# Side-chain swaps in a nanobody against a bacterial DUF5082 domain-containing protein

The target, a bacterial DUF5082 domain-containing protein or one domain of it: MGRAALQAQLHKLSKDFSTVTANILELESVKSTLSGVSTEITYELTDYDTVKTSYNLAGTSYEQETSNEEKLLKDASTKYEEHKTNTLSKLTIKIDELKSEAAGLRFGMNALSYEIANTEED

The starting nanobody, numbered sequentially along its chain: EVQLVESGGGLVQPGGSLRLSCAASGFSGFSTRIIHWVRRAPGKGEELVARIFPKYGLTYYADSVKGRFTISADISKNTAYLQMNSLRVEDTAVYYCARSVPSLDSDYYYGYFDHWGQGTLVTVSS

This is the structural model for those sequences.
Amino acid sequence: MGRAALQAQLHKLSKDFSTVTANILELESVKSTLSGVSTEITYELTDYDTVKTSYNLAGTSYEQETSNEEKLLKDASTKYEEHKTNTLSKLTIKIDELKSEAAGLRFGMNALSYEIANTEED
Amino acid sequence: EVQLVESGGGLVQPGGSLRLSCAASGFSGFSTRIIHWVRRAPGKGEELVARIFPKYGLTYYADSVKGRFTISADISKNTAYLQMNSLRVEDTAVYYCARSVPSLDSDYYYGYFDHWGQGTLVTVSS
């Protein structure tokens, strides 16, 4: 392969390296942002004790509905946490793949640079 | 689980040929990992034989094997190969394939592997 063809290949690898490293930075930023997202779902029933006391609500029906609502919110929070964890794992795998690609491109660029230095001009 | 399984070793006479295979499984991104063939002769340390970056087909060979050995990869099979021609007695060794760590640290490009195969013995003898 002539020197001009090697230089064209080196330019292509350098461009690909820039793209891959930019993608790594982007995905690391997304991962950092996602890591900070709360999956806790909370609500305030500020009038619960007042309503129960004022209207003499006794028995399990009112308490059962409040307990059922709290369970539903906790179940939803658990599902959101599972989704967040799975997405973070997929991001980590992809970032590692991109880091591996960047390392391979740098290996290739170093090898081509050495070959070009030892190749006579066409 | 990440696995690298070497095969194709055996007994061969000087001047003969062998083809080693390294079947990779248990991970994604085979094409973007640098795959290495490393050998260890009896009583000697490790010698890097060849490297390939499969996605671009970029290769490196030790001076001791250049022109005689060819590394290649079949991305669709997650497999790397080492075609060894014109074998010499000094090529006798256990041959291992190894996968690079996913790091941009320049020290890791050439010296660190996170997984190795079990090795396959190549004996070159009359």

Nothing here is measured in the lab: both the structures and the effects of the swaps are computed predictions.

1. The first variant combines p.Ser28Arg and p.Ile34Asp in the nanobody's CDR1, and it ranks worse than the start, which remains the baseline. Originally, Ser28 hydrogen-bonds to target Glu97, while Ile34 rests against target Gly104 and Phe107. The variant cannot be placed with confidence, so its contacts are unknown. A carboxylate on that nonpolar patch is plausibly costly, but either swap could be responsible.

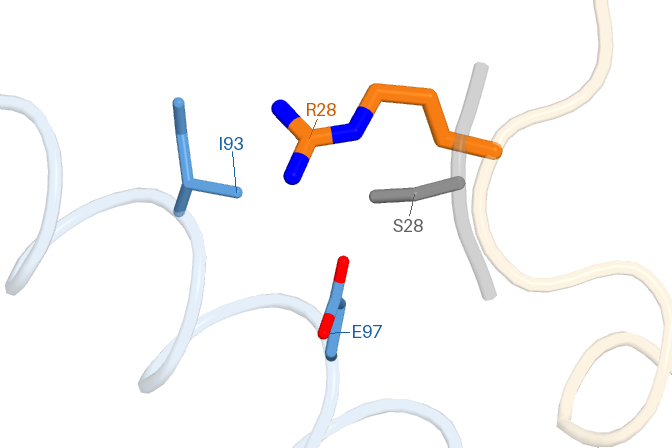
The p.Ser28Arg swap near target Ile93 and Glu97, with the old side chain gray, the new one orange and target residues blue. In every panel, a dashed line is a polar contact in that particular model; the text follows the consensus of the predictions, so the two can differ.

2. With p.Ile34Phe alone, predicted binding is much stronger, and this becomes the baseline. Phe34 meets the same target residues as isoleucine, Gly104 and Phe107. Glycine leaves a hollow on a helix surface, and the larger ring probably fills it better while lying against its aromatic neighbor. Nearby contacts adjust: binder Tyr56 trades target Leu13 for packing and a hydrogen bond with Glu101, binder Pro102 gains target Ala103, and binder Phe53 releases target Leu105 and Phe107.

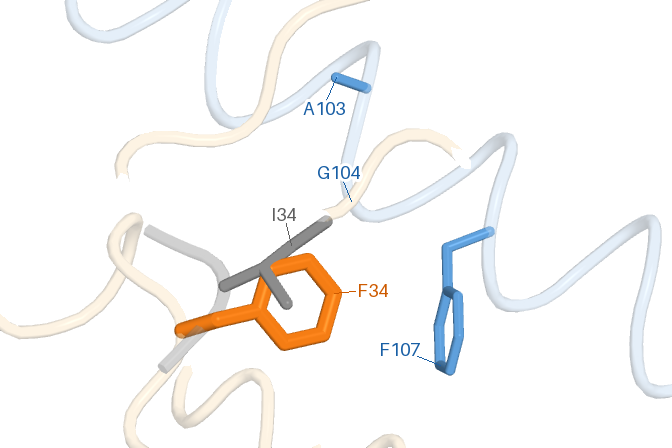
The p.Ile34Phe swap beside target Ala103, Gly104 and Phe107.

3. The CDR1 swap p.Thr32Lys is computed to be strongly unfavorable and is dropped. Thr32 sits against target Glu101, whereas the lysine variant has no reliable placement. With target Glu97 also close, a positive charge might seem a natural match. Perhaps lysine is too long for the space, though there are no new contacts to confirm that.

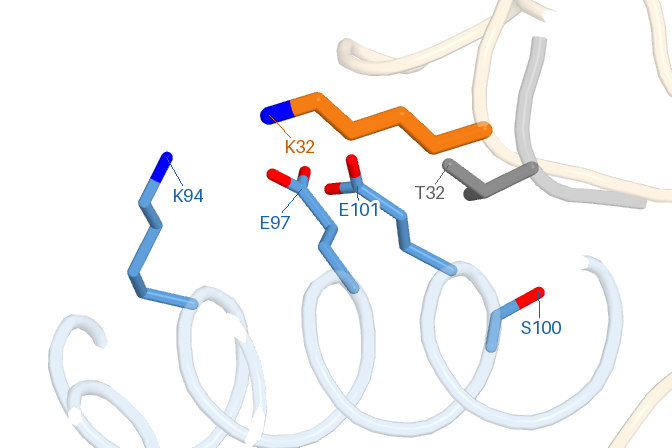
The p.Thr32Lys swap with target Lys94, Glu97, Ser100 and Glu101.

4. Pairing the reversion p.Phe34Ile with p.Ser103Asp in CDR3 ranks far worse, so the baseline stands. Ile34 now touches target Ala103 and Gly104 but misses Phe107. Binder Ser103 only grazes target Ala103, and the aspartate finds no lasting partner. In CDR3, Pro102 and Leu104 also lose their packing on target Ala103 and Arg106, respectively. Given variant 2, removing the ring probably explains much of the loss, though the aspartate may contribute.

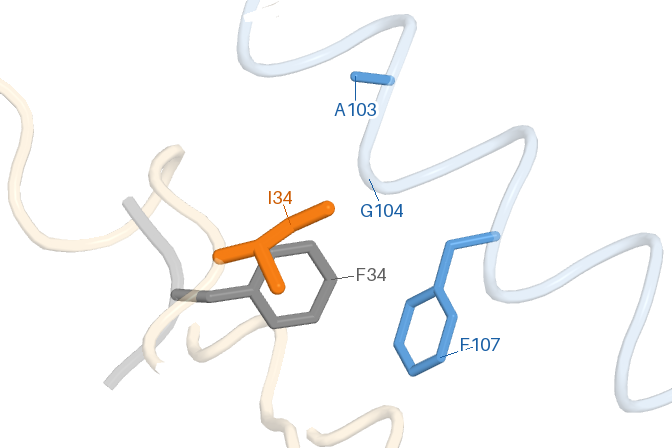
The p.Phe34Ile swap beside target Ala103, Gly104 and Phe107.

5. Together, p.Gly29Tyr in CDR1 and p.Pro102Glu in CDR3 leave predicted binding about the same, and neither is kept. Where Gly29 hardly reaches target Glu97, tyrosine lies across Asp96, Glu97 and Ser100 and hydrogen-bonds to the Asp96 backbone. Meanwhile, the glutamate retains little of proline's packing on target Ser100 and Ala103, and binder Leu104 shifts from target Ala103 and Arg106 toward Lys99. A gain in one loop may be cancelling a loss in the other.

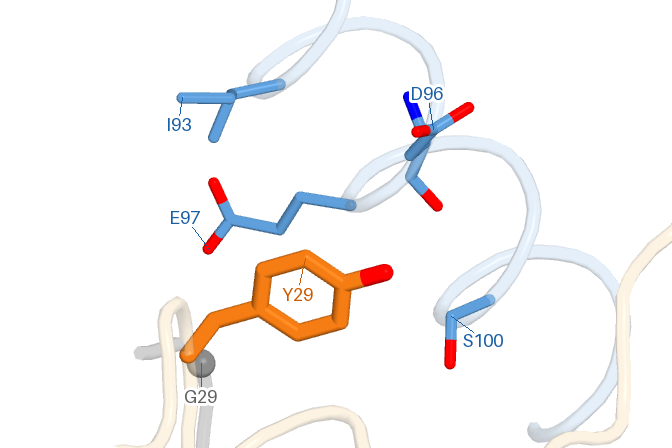
The p.Gly29Tyr swap with target Ile93, Asp96, Glu97 and Ser100.

6. The variant carrying p.Arg51Tyr in CDR2 and p.Pro102Thr ranks far worse and is set aside. Tyr51 leans on target Phe107, as the arginine does. Thr102 keeps target Ser100 but loses Ala103, and binder Tyr109 comes off target Arg106. A new backbone hydrogen bond between binder Thr32 and target Ser100 apparently cannot compensate. Looser CDR3 packing is a reasonable explanation, but the two swaps cannot be separated here.

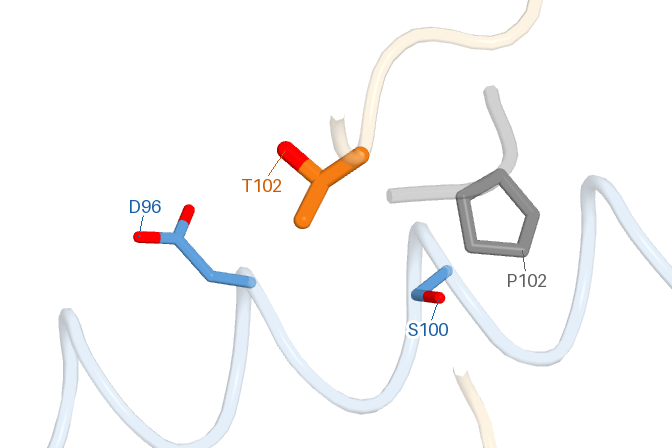
The p.Pro102Thr swap near target Asp96 and Ser100, with the old binder laid onto the new pose.

7. With p.Phe53Thr and p.Lys55Tyr, both in CDR2, predicted binding is much weaker, and the baseline is unchanged. In the baseline, Phe53 covers target Glu101 and Gly104, while Lys55 lies against Glu101 and forms a salt bridge with it. No trustworthy arrangement emerges for the variant. Giving up an aromatic surface and a complementary charge around the same glutamate is probably too much, although each swap's share is unknown.

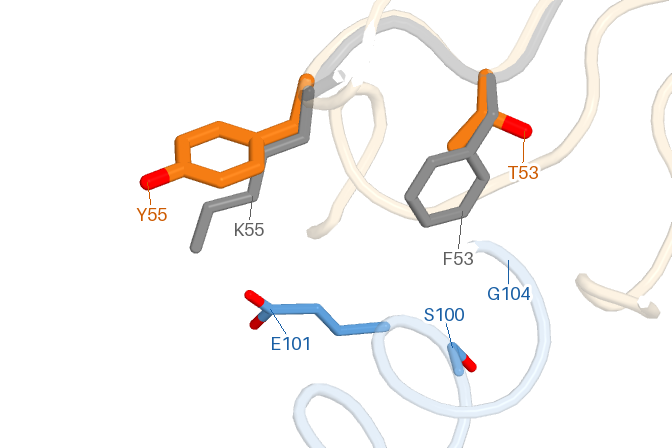
The p.Phe53Thr and p.Lys55Tyr swaps near target Ser100, Glu101 and Gly104, with the variant laid onto the earlier design's pose.

8. The single CDR2 swap p.Tyr56Asn ranks far worse, so tyrosine stays. Tyr56 spans target Asp16, Glu101 and Leu105 and hydrogen-bonds to Glu101, linking two helical stretches of the target. With asparagine, the nanobody's position becomes uncertain. An amide can also form hydrogen bonds, so the likely requirement is the reach and broad surface of the ring.

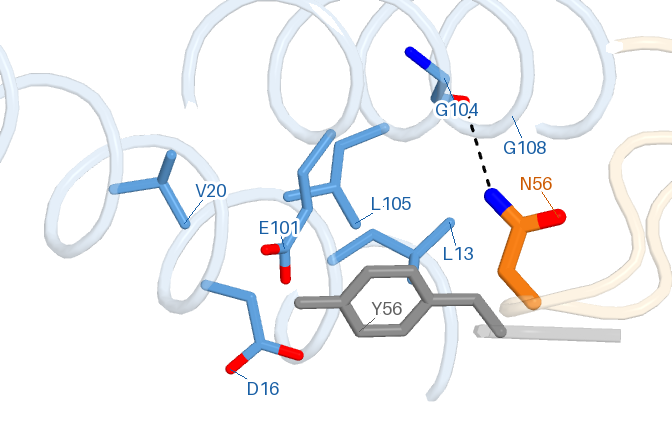
The p.Tyr56Asn swap among target Leu13, Asp16, Val20, Glu101, Gly104, Leu105 and Gly108.

9. Combining p.Arg33Lys in CDR1 with p.Leu58Trp in CDR2 is computed to be unfavorable, and both are left behind. Lys33 loses the arginine's hydrogen bond to target Ser100. Trp58 extends leucine's contact with target Gly108 to Leu13, Gly104 and Leu105, but binder Phe53 loses target Glu101 and binder Tyr109 loses target Arg106, despite some gains elsewhere in CDR3. The bulky indole may be winning its extra surface at the expense of the surrounding fit.

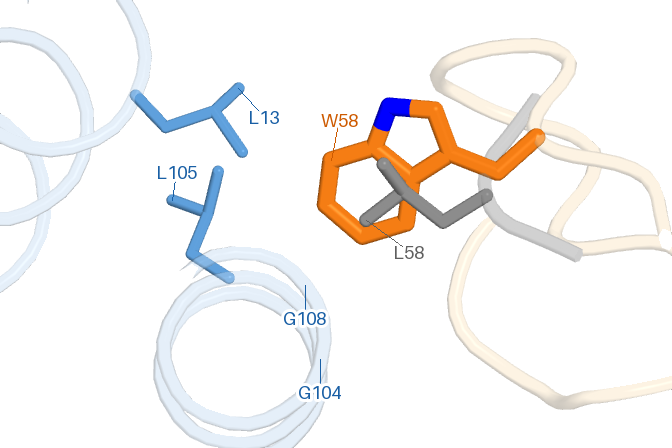
The p.Leu58Trp swap with target Leu13, Gly104, Leu105 and Gly108.

10. With p.Thr32Leu in CDR1 and p.Asp107Pro in CDR3, the variant ranks better, and both enter the baseline. Leu32 reaches target Glu97 as well as Glu101, presumably lying along the glutamates' nonpolar stems. Binder Leu58 also picks up target Leu13 and Phe107. Neither aspartate nor proline at binder position 107 holds a steady target contact, so any effect there is probably indirect, perhaps through loop stiffness or charge. The credit belongs to the pair.

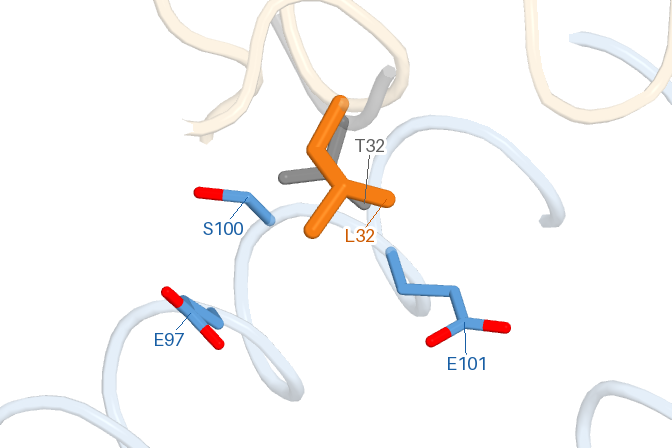
The p.Thr32Leu swap beside target Glu97, Ser100 and Glu101.

11. On its own, p.Pro102Ser makes predicted binding much weaker, and proline is retained. Pro102 sits against target Ser100 and Ala103, whereas serine only skims them and Lys99. Binder Leu104 finds target Phe17 and the Lys99 backbone, but in CDR2, Tyr56 loses target Asp16 and Leu58 loses target Leu13 and Phe107. Proline's rigid ring seems both to supply packing and to help seat the whole nanobody. That fits variant 6, and also variant 5 if Tyr29 compensates there.

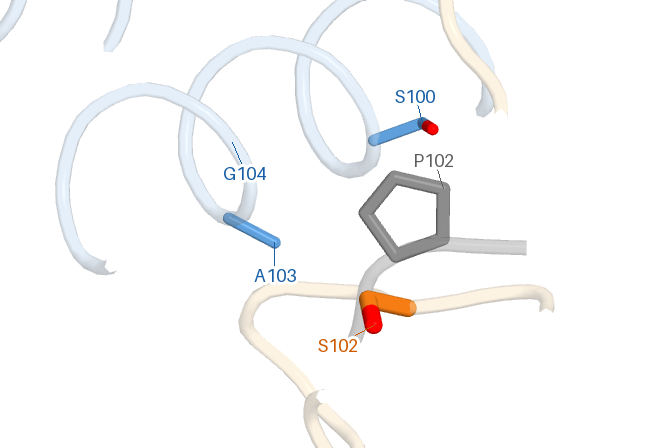
The p.Pro102Ser swap with target Ser100, Ala103 and Gly104.

12. The pair p.Leu32Ala and p.Ser103Asp ranks far worse and is discarded. Alanine only brushes target Glu97 and Glu101, which leucine covers. Binder position 103 stays at the fringe of target Ala103, while binder Tyr109 loses its contact with that residue. The shorter side chain at 32 is a plausible cause, but Asp103 also appears in variant 4 and cannot be cleared.

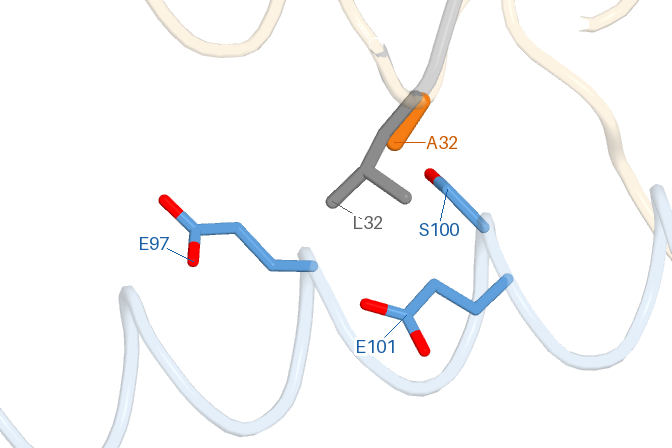
The p.Leu32Ala swap beside target Glu97, Ser100 and Glu101.

13. The swap p.Leu32Asn is computed to be roughly neutral, so the baseline keeps leucine. Asn32 still rests on target Glu101 and replaces packing against Glu97 with a hydrogen bond, while binder Arg33 gains a salt bridge to that same Glu97. A polar side chain of similar size can apparently serve this site about as well as a hydrophobic one.

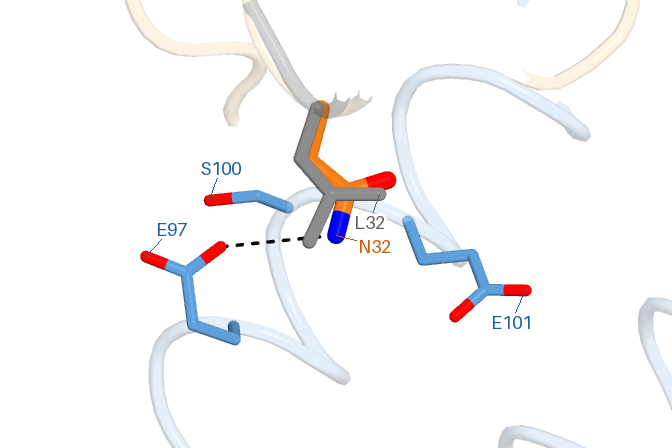
The p.Leu32Asn swap beside target Glu97, Ser100 and Glu101.

14. Tried alone, p.Arg33Lys ranks about the same and is not adopted. In this baseline Arg33 makes only glancing contact with target Ser100, so little is lost when lysine makes no lasting contact at all. This points toward Trp58 as the problem in variant 9, though only tentatively, because in that earlier baseline Arg33 has a hydrogen bond to lose.

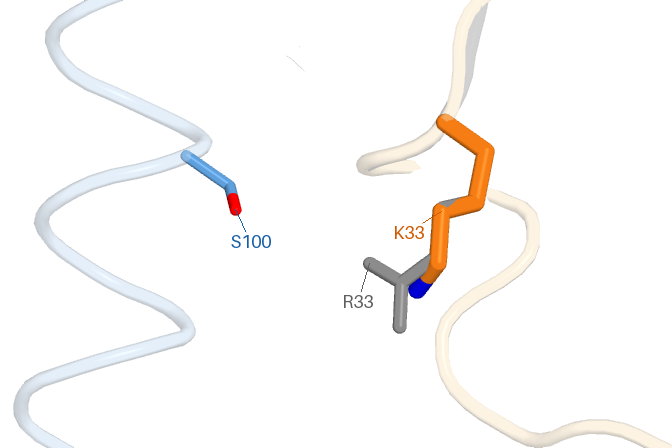
The p.Arg33Lys swap near target Ser100.

15. With p.Leu32Asp and the CDR3 swap p.Tyr108Arg, predicted binding is weaker, and the baseline holds. In place of leucine's packing, Asp32 puts a negative charge close to target Glu97 and Glu101. Binder position 108 scarcely meets target Phe107 as either tyrosine or arginine. Repulsion is the likelier explanation, since the similarly shaped asparagine is tolerated, but an effect of Arg108 is not excluded.

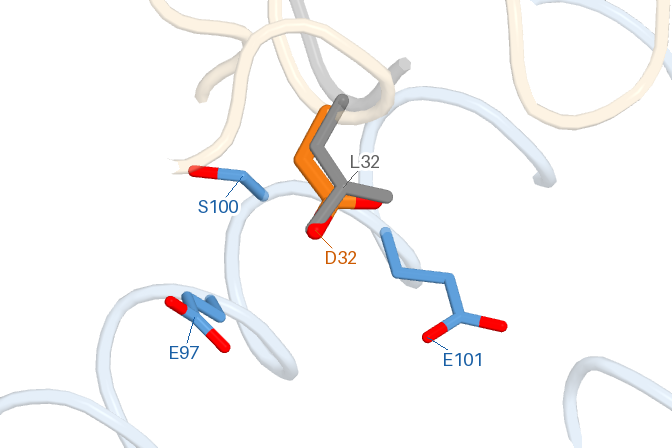
The p.Leu32Asp swap beside target Glu97, Ser100 and Glu101.

16. Introducing p.Ser28Thr in CDR1 and p.Ser106Asp in CDR3 leaves the ranking essentially unchanged, and neither is carried forward. Neither position engages the target consistently before or after, which probably explains the indifference. The starting hydrogen bond from binder Ser28 to target Glu97 is already absent in this baseline.

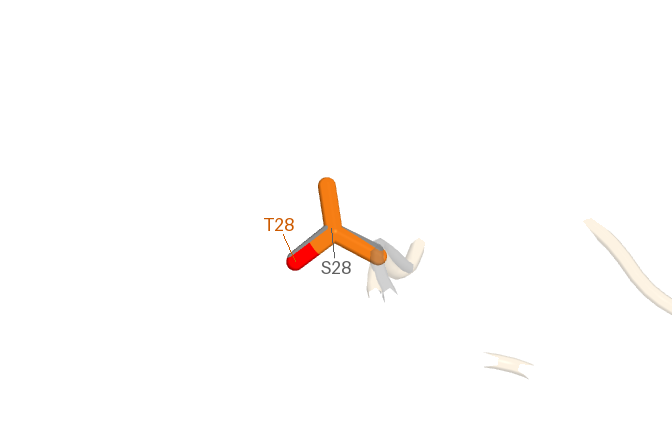
The p.Ser28Thr swap, with no target residue close enough to be drawn.

The best design overall is variant 10, which carries p.Thr32Leu, p.Ile34Phe and p.Asp107Pro. It ranks far better than the start, and its interface is predicted with confidence.

Its sequence: EVQLVESGGGLVQPGGSLRLSCAASGFSGFSLRFIHWVRRAPGKGEELVARIFPKYGLTYYADSVKGRFTISADISKNTAYLQMNSLRVEDTAVYYCARSVPSLDSPYYYGYFDHWGQGTLVTVSS

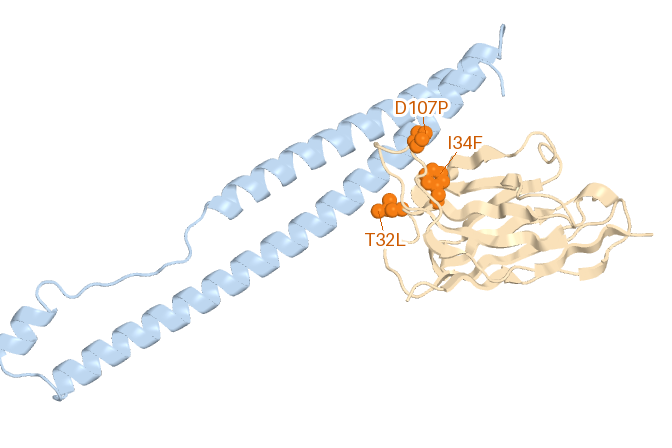
The whole final complex, with the target pale blue, the binder pale orange and the side chains that differ from the start as orange spheres.

The predictions favor a binder that covers the target helix from Glu97 to Gly108, especially the nonpolar patch of Ala103, Gly104 and Phe107. The clearest preference is for phenylalanine over isoleucine at binder position 34. Single swaps also support a long, hydrogen-bonding aromatic at 56 and a rigid proline at 102. Binder Phe53 and Lys55, with its salt bridge to target Glu101, look worth keeping, as do Arg51 and Leu58, although that evidence comes from paired swaps. Binder Leu104, Tyr109 and Tyr110 complete the modelled packing but are untested.

At binder position 32, facing target Glu97 and Glu101, the predictions favor a medium-sized, uncharged side chain such as leucine or asparagine. They argue against lysine there, against asparagine at 56 and against serine at 102. Less directly, they also discourage alanine or aspartate at 32, tryptophan at 58 and aspartate at 103. Binder positions 28, 33 and 106 have little contact with the target in the final design and accept the modest swaps tried there, with no predicted gain.